Q: The target is a phage head closure protein from Lachnospiraceae: MDYEGALIWEETGKDADGFPQTIQHKTPAYLSETAIKRAEAYEAMRTGVELTAVFRVRLEDWEETRHINNGKPAYAEKVIIDGAEYDIVRVYKPDKSMVELTCS

The starting design is a nanobody: EVQLLESGGGLVQPGGSLRLSCAASGRTFSAFRMAWFRQAPGKERELVSEILLSGRTNYADSVKGRFTISRDNSKNTLYLQMNSLKPEDTAVYYCNAERVPSRELNGYWGQGTLVTVSS

Computed backbone of the complex, before any changes:
């Protein structure tokens, strides 16, 4: 099933008065949901993580989330669909065009 | 197979400017994310700036507003314009190219060009 959503990463900034604020970076993306694999579900549960969804996204949309954090590359950390946020716990590239995002 | 050749390094006073160039040979830039890294003595190599396949650019916080990355695909050349240089910018600067999508043998590095910022 396909969704219109976004790939999200956040950083801490400051407002004009010097108070902390969260700056959210969104990359729009179409997301297709796929099944959670049994082995993944068991491994996550063993470490105390409950998986809720696996999404596939185009590689080019994933690449657009790339940024620099403390001298190292980083990517989106969350998926948002209709206001619901999912934490990305694993990234897998099954082929040259798609990225799988395992979410909790 | 891509060969990267950096140039433009040198000695400059604080507040000065330099422009680094990285000429690529072998194939076109269109499938590569291009980047500048730097490594100061005794420090880990750090990602300074990159330009994505889409053309969007990223910068480390320490260089934002002072450095500008650009590419000229017709010349297969990557540039880094460095303004308002500080002693902390002293490092060997490396050009890097990574194919997207990434494979195990996907990174190419130049040999580096030394930038020294000293009064």
């Amino acid at each position: 099933m396909d969704y219109e959503g976004a790939l999200i990463w956040e950083e801490t900034g400051k407002d004009a008065d010097g108070f902390p604020q969260t700056i959210q970076h969104k990359t729009p993306a179409y997301l297709s949901e796929t099944a959670i694999k049994r082995a993944e579900a068991y491994e996550a549960m063993r470490t105390g993580v409950e998986l809720t969804a696996v999404f596939r996204v185009r590689l080019e949309d994933w690449e657009e989330t790339r940024h620099i954090n403390n001298g190292k590359p980083a990517y989106a950390e969350k998926v948002i669909i209709d206001g619901a946020e999912y934490d990305i716990v694993r990234v897998y590239k099954p082929d040259k065009s798609m990225v799988e995002l395992t979410c909790s | 197979e891509v060969q990267l050749l950096e140039s433009g390094g040198g000695l400059v006073q604080p507040g000065g400017s330099l422009r680094l160039s990285c000429a690529a040979s072998g194939r076109t830039f269109s499938a590569f994310r291009m980047a500048w890294f730097r490594q100061a003595p005794g420090k880990e190599r750090e990602l300074v700036s990159e330009i994505l396949l889409s053309g969007r650019t990223n910068y480390a916080d320490s260089v934002k507003g002072r450095f500008t990355i650009s590419r000229d695909n017709s010349k297969n050349t990557l540039y880094l314009q460095m303004n308002s240089l500080k002693p902390e910018d002293t490092a060997v600067y490396y050009c890097n190219a990574e194919r997207v999508p990434s494979r195990e043998l996907n990174g190419y590095w130049g040999q580096g060009t030394l930038v020294t910022v000293s009064s």

How does it sit on the target?

A: All structures and binding outcomes here are computed predictions, not measurements. Numbering runs sequentially along each chain, with no antibody scheme.

The binder's CDR2 gathers around target R66: E50 forms a salt bridge with it, L52 rests against it, and R56 and N58 hydrogen-bond to its backbone. Binder S54 and R56 engage target E64, while R33 in CDR1 pairs with target E63. Framework L47 lies against target I68 and P73. In CDR3, V100 meets target E63, and P101 meets target L59 and K96.

Q: Does R99→P/L105→N in the binder weaken or strengthen its grip?

A: It strengthens the predicted grip, and this mutant becomes the best design so far. Neither CDR3 position touches the target consistently, before or after. Framework E46 gains contact with target G71, but the contacts do not clearly explain the improvement.

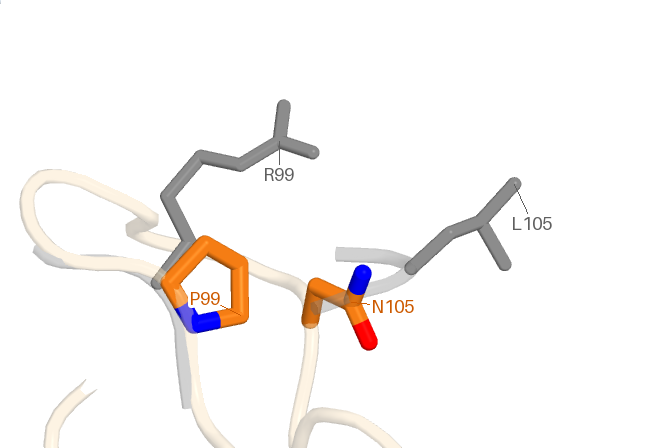
R99→P/L105→N, with old side chains gray and new ones orange; target residues, otherwise blue, are too distant to appear. Dashes in these pictures mark polar contacts in a single prediction; some don't hold up in repeat predictions, and the text doesn't count them.

Q: In what direction, if any, does R33→K move binding?

A: Sharply downward in the prediction, with no reliable placement of the binder. The CDR1 arginine forms a salt bridge with target E63 and lies against target R66 despite their like charges. Lysine keeps the charge, so arginine's reach and flat, stackable tip probably matter.

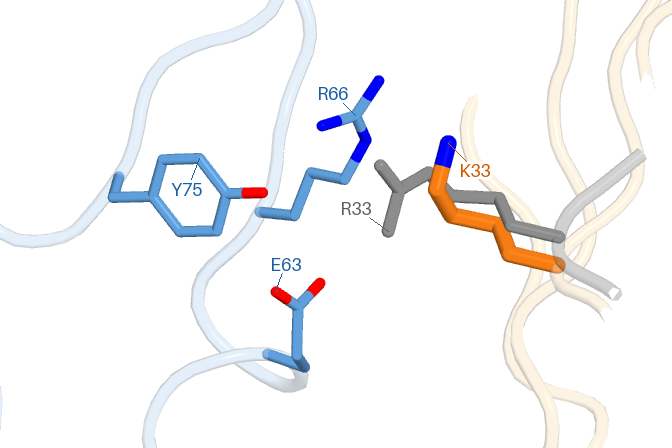
R33→K with target E63, R66 and Y75.

Q: Suppose Y59→N goes in. Is that an upgrade?

A: No, a predicted wash. Either residue at this CDR2 position only grazes target I68. Binder E46 and L52 lose their respective contacts with target G71 and R66, at no apparent cost.

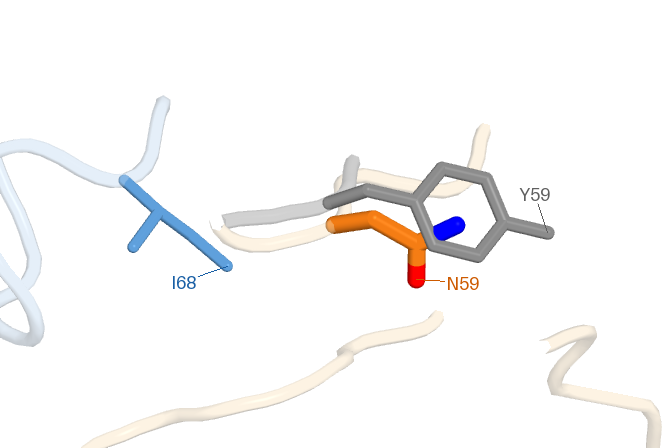
Y59→N beside target I68.

Q: Does E50→H loosen or tighten the grip?

A: It loosens the modelled grip. Glutamate's salt bridge with target R66 disappears, and the binder sits differently. Histidine lies against target I81, D82, A84 and Y86, hydrogen-bonding to D82 and Y86. The original charge pair seems to help position CDR2.

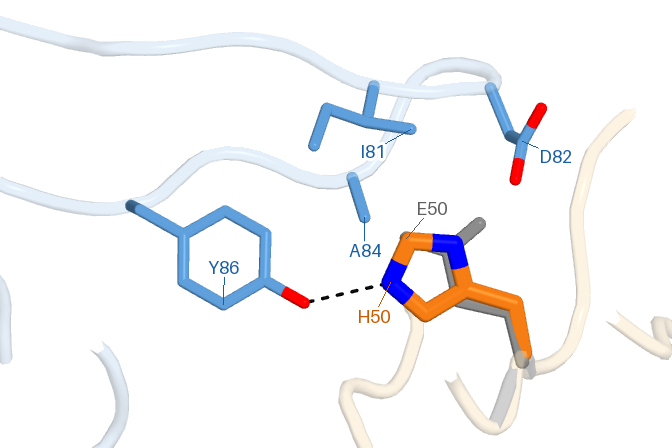
E50→H with target I81, D82, A84 and Y86, the old binder overlaid on the new pose.

Q: Which way does R33→K/E50→V move binding?

A: Far downward, as computed, and no dependable pose emerges. The original residues pair with target E63 and R66, and valine cannot form a salt bridge. The lysine replacement is already very damaging alone, so valine's share is unknown.

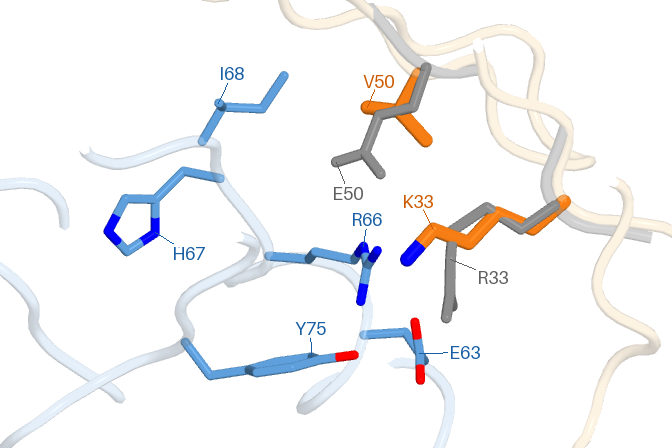
R33→K/E50→V overlaid on the earlier pose, with target E63, R66, H67, I68 and Y75.

Q: Would R103→A be an upgrade?

A: No, predicted binding is about the same. This CDR3 arginine only brushes target K96, and alanine makes no lasting contact, so the long side chain appears dispensable here.

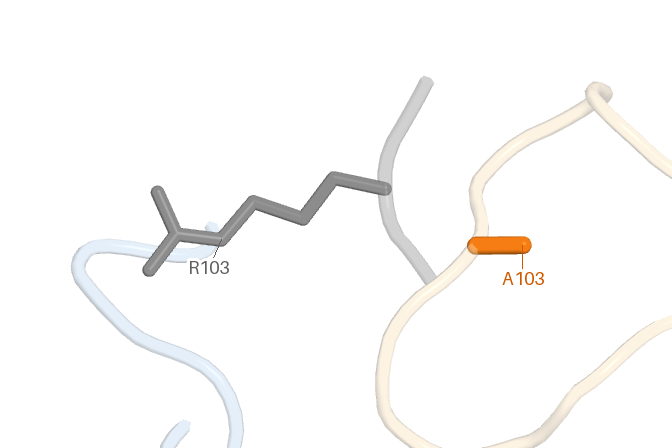
R103→A, the old binder overlaid on the new pose, with no target residue near enough to draw.

Q: Does Y59→F weaken or strengthen the hold?

A: Neither; the expected hold is essentially unchanged. Both rings skim target I68, suggesting that tyrosine's hydroxyl adds little.

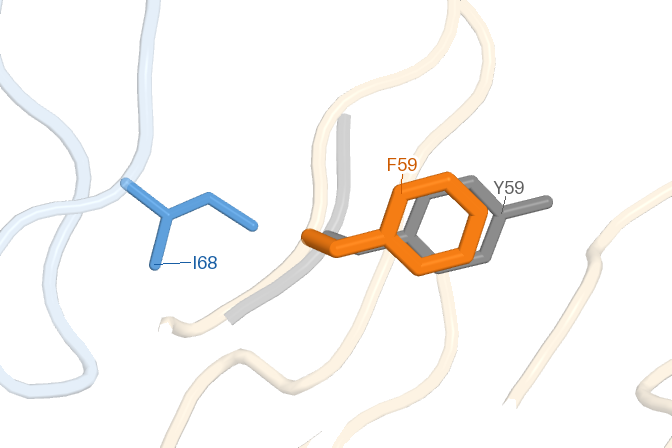
Y59→F beside target I68.

Q: Where does R103→P take binding?

A: It stays put in the prediction. Proline, like arginine, hardly reaches target K96, and this part of CDR3 apparently tolerates a more restricted backbone.

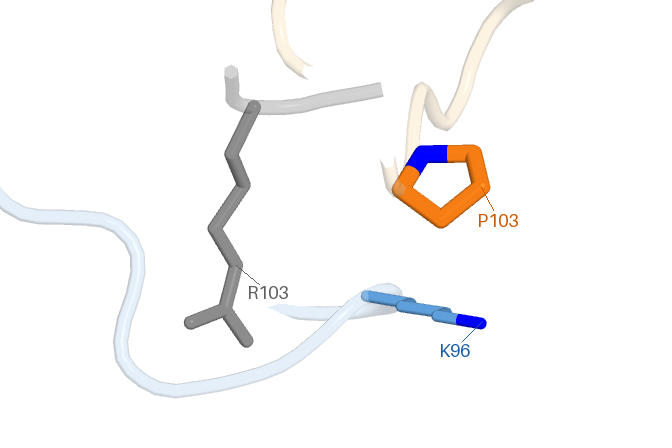
R103→P with target K96, the old binder overlaid on the new pose.

Q: Suppose R56→D/P101→W is swapped in. Is that an upgrade?

A: No, a large predicted downgrade, without a credible pose. Aspartate puts a negative charge where arginine pairs with target E64, while tryptophan adds bulk where proline meets target L59 and K96. Repulsion, crowding or both could be responsible.

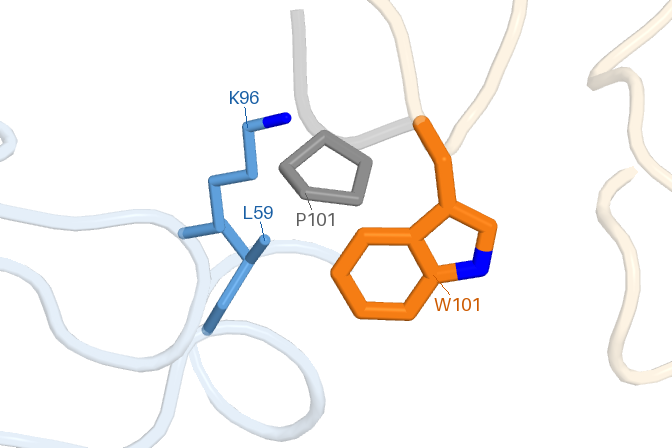
P101→W overlaid on the earlier pose, with target L59 and K96.

Q: Does the reversal P99→R strengthen or weaken the grip?

A: It weakens the computed grip, so proline stays. Neither residue has a persistent target contact. Because binder N105 remains, this isolates a benefit from proline, which may hold CDR3 in a useful shape.

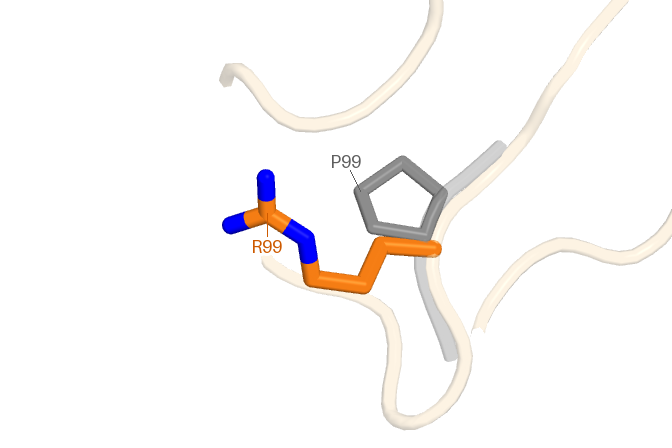
P99→R, with no target residue near enough to draw.

Q: In what direction does E50→F/L52→H shift binding?

A: Steeply downward, by prediction, with no trustworthy placement. Both original residues touch target R66. Phenylalanine cannot replace glutamate's charge, and histidine is more polar than leucine, but their effects cannot be separated here.

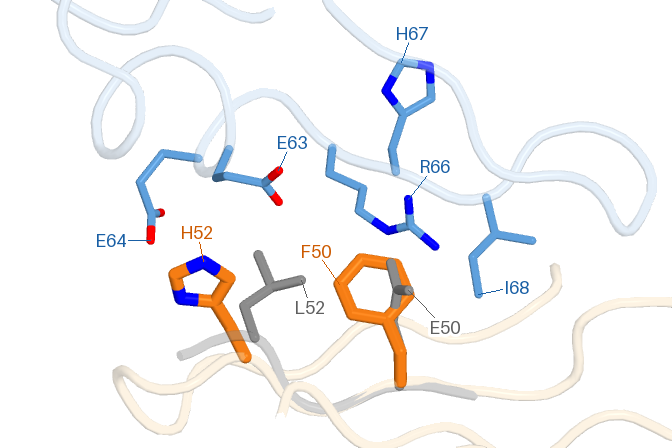
E50→F/L52→H overlaid on the earlier pose, with target E63, E64, R66, H67 and I68.

Q: Is Y59→M/R103→K an upgrade?

A: No, more of a wash as modelled. Methionine still grazes target I68, while lysine loses arginine's faint touch on target K96. Binder E50 also slips off target I68, with little apparent consequence.

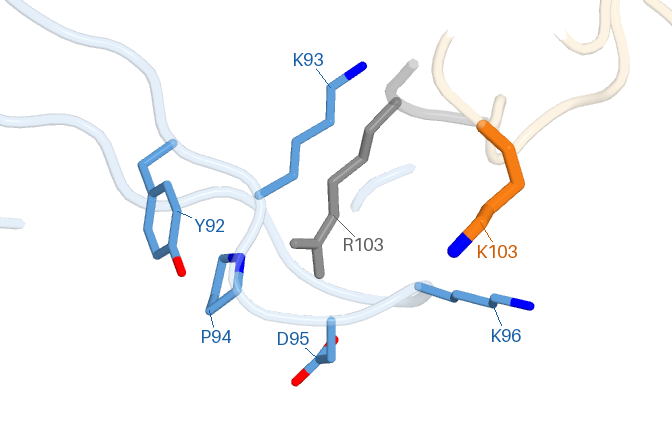
R103→K with target Y92, K93, P94, D95 and K96.

Q: Does P101→R weaken or strengthen the grip?

A: It strengthens the predicted grip, and joins P99 and N105 in the best design so far. Arginine keeps proline's contact with target L59, gives up target K96 and forms a salt bridge with target E60. Its long stem and charged tip plausibly suit these neighboring hydrophobic and acidic helix residues.

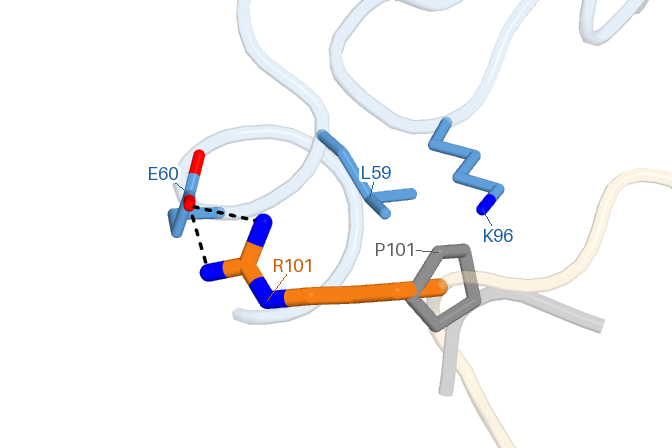
P101→R with target L59, E60 and K96.

Q: Which way does binding go with S54→D/Y59→F?

A: Far downward in the calculation, leaving no reliable pose. Serine in CDR2 hydrogen-bonds to target E64, which aspartate would probably repel. That is the likelier cause, since binder Y59 only skims target I68 and phenylalanine is tolerated in the earlier design.

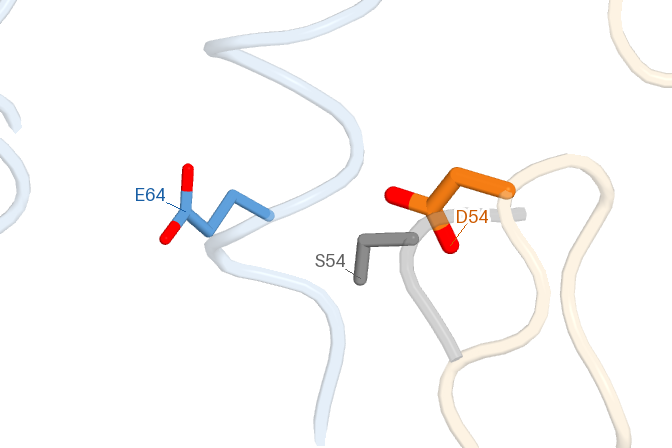
S54→D beside target E64.

Q: Suppose Y59→F alone goes into the best design so far. Is that an upgrade?

A: No, another predicted wash, with the same glancing contact on target I68. Tyrosine stays, and the preceding mutant's large loss points to S54→D.

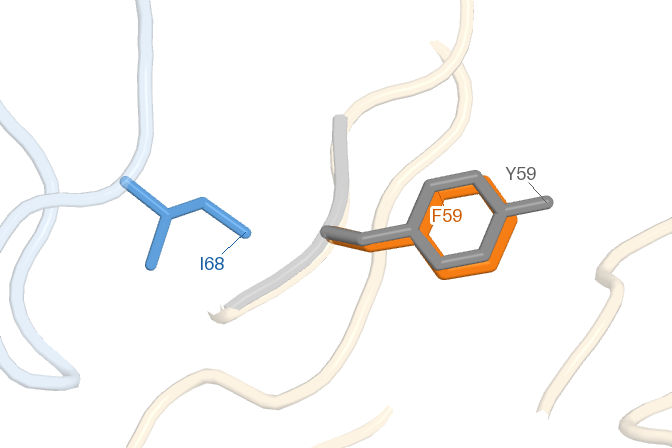
Y59→F next to target I68.

Q: Does E50→S/R56→N tighten or loosen the hold?

A: It greatly loosens the predicted hold, and no convincing pose remains. Binder E50 pairs with target R66, while binder R56 pairs with target E64 and hydrogen-bonds to the backbone of both target residues. Shorter, neutral side chains probably cannot sustain this network, though neither replacement can be blamed alone.

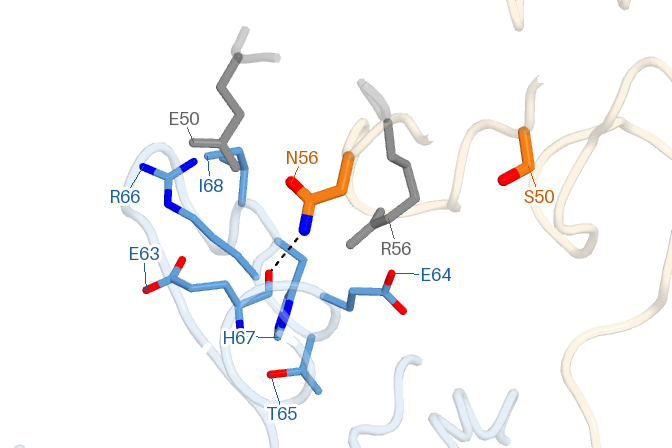
E50→S/R56→N with target E63, E64, T65, R66, H67 and I68.

Q: Which design comes out best overall?

A: The one carrying R99→P/P101→R/L105→N, predicted to bind far better than the start: EVQLLESGGGLVQPGGSLRLSCAASGRTFSAFRMAWFRQAPGKERELVSEILLSGRTNYADSVKGRFTISRDNSKNTLYLQMNSLKPEDTAVYYCNAEPVRSRENNGYWGQGTLVTVSS

Its confidently modelled interface retains the starting CDR1 and CDR2 contacts. In CDR3, R101 pairs with target E60, the backbones of V100 and S102 hydrogen-bond to target K93, and R103 meets target P94 and D95.

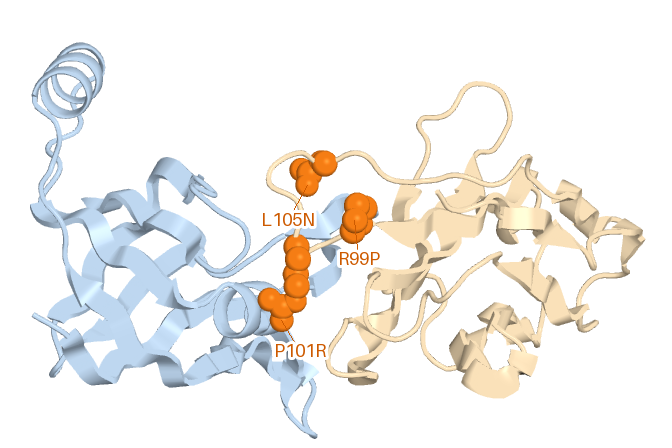
The whole final complex, target pale blue and binder pale orange, with side chains that differ from the start as orange spheres.

Q: What does this target want from a binder?

A: The predictions favor matching its charges: arginines at binder positions 33, 56 and 101 for target E63, E64 and E60, respectively, and glutamate at binder 50 for target R66. They also favor a neutral hydrogen-bonding serine at binder 54 and proline at 99, the latter perhaps for loop shape. Binder L47 and N58 supply packing around target I68, while binder positions 59 and 103 tolerate the replacements tried without gain.

They argue against lysine at binder 33, removing the acid at binder 50, and placing a negative charge beside target E64.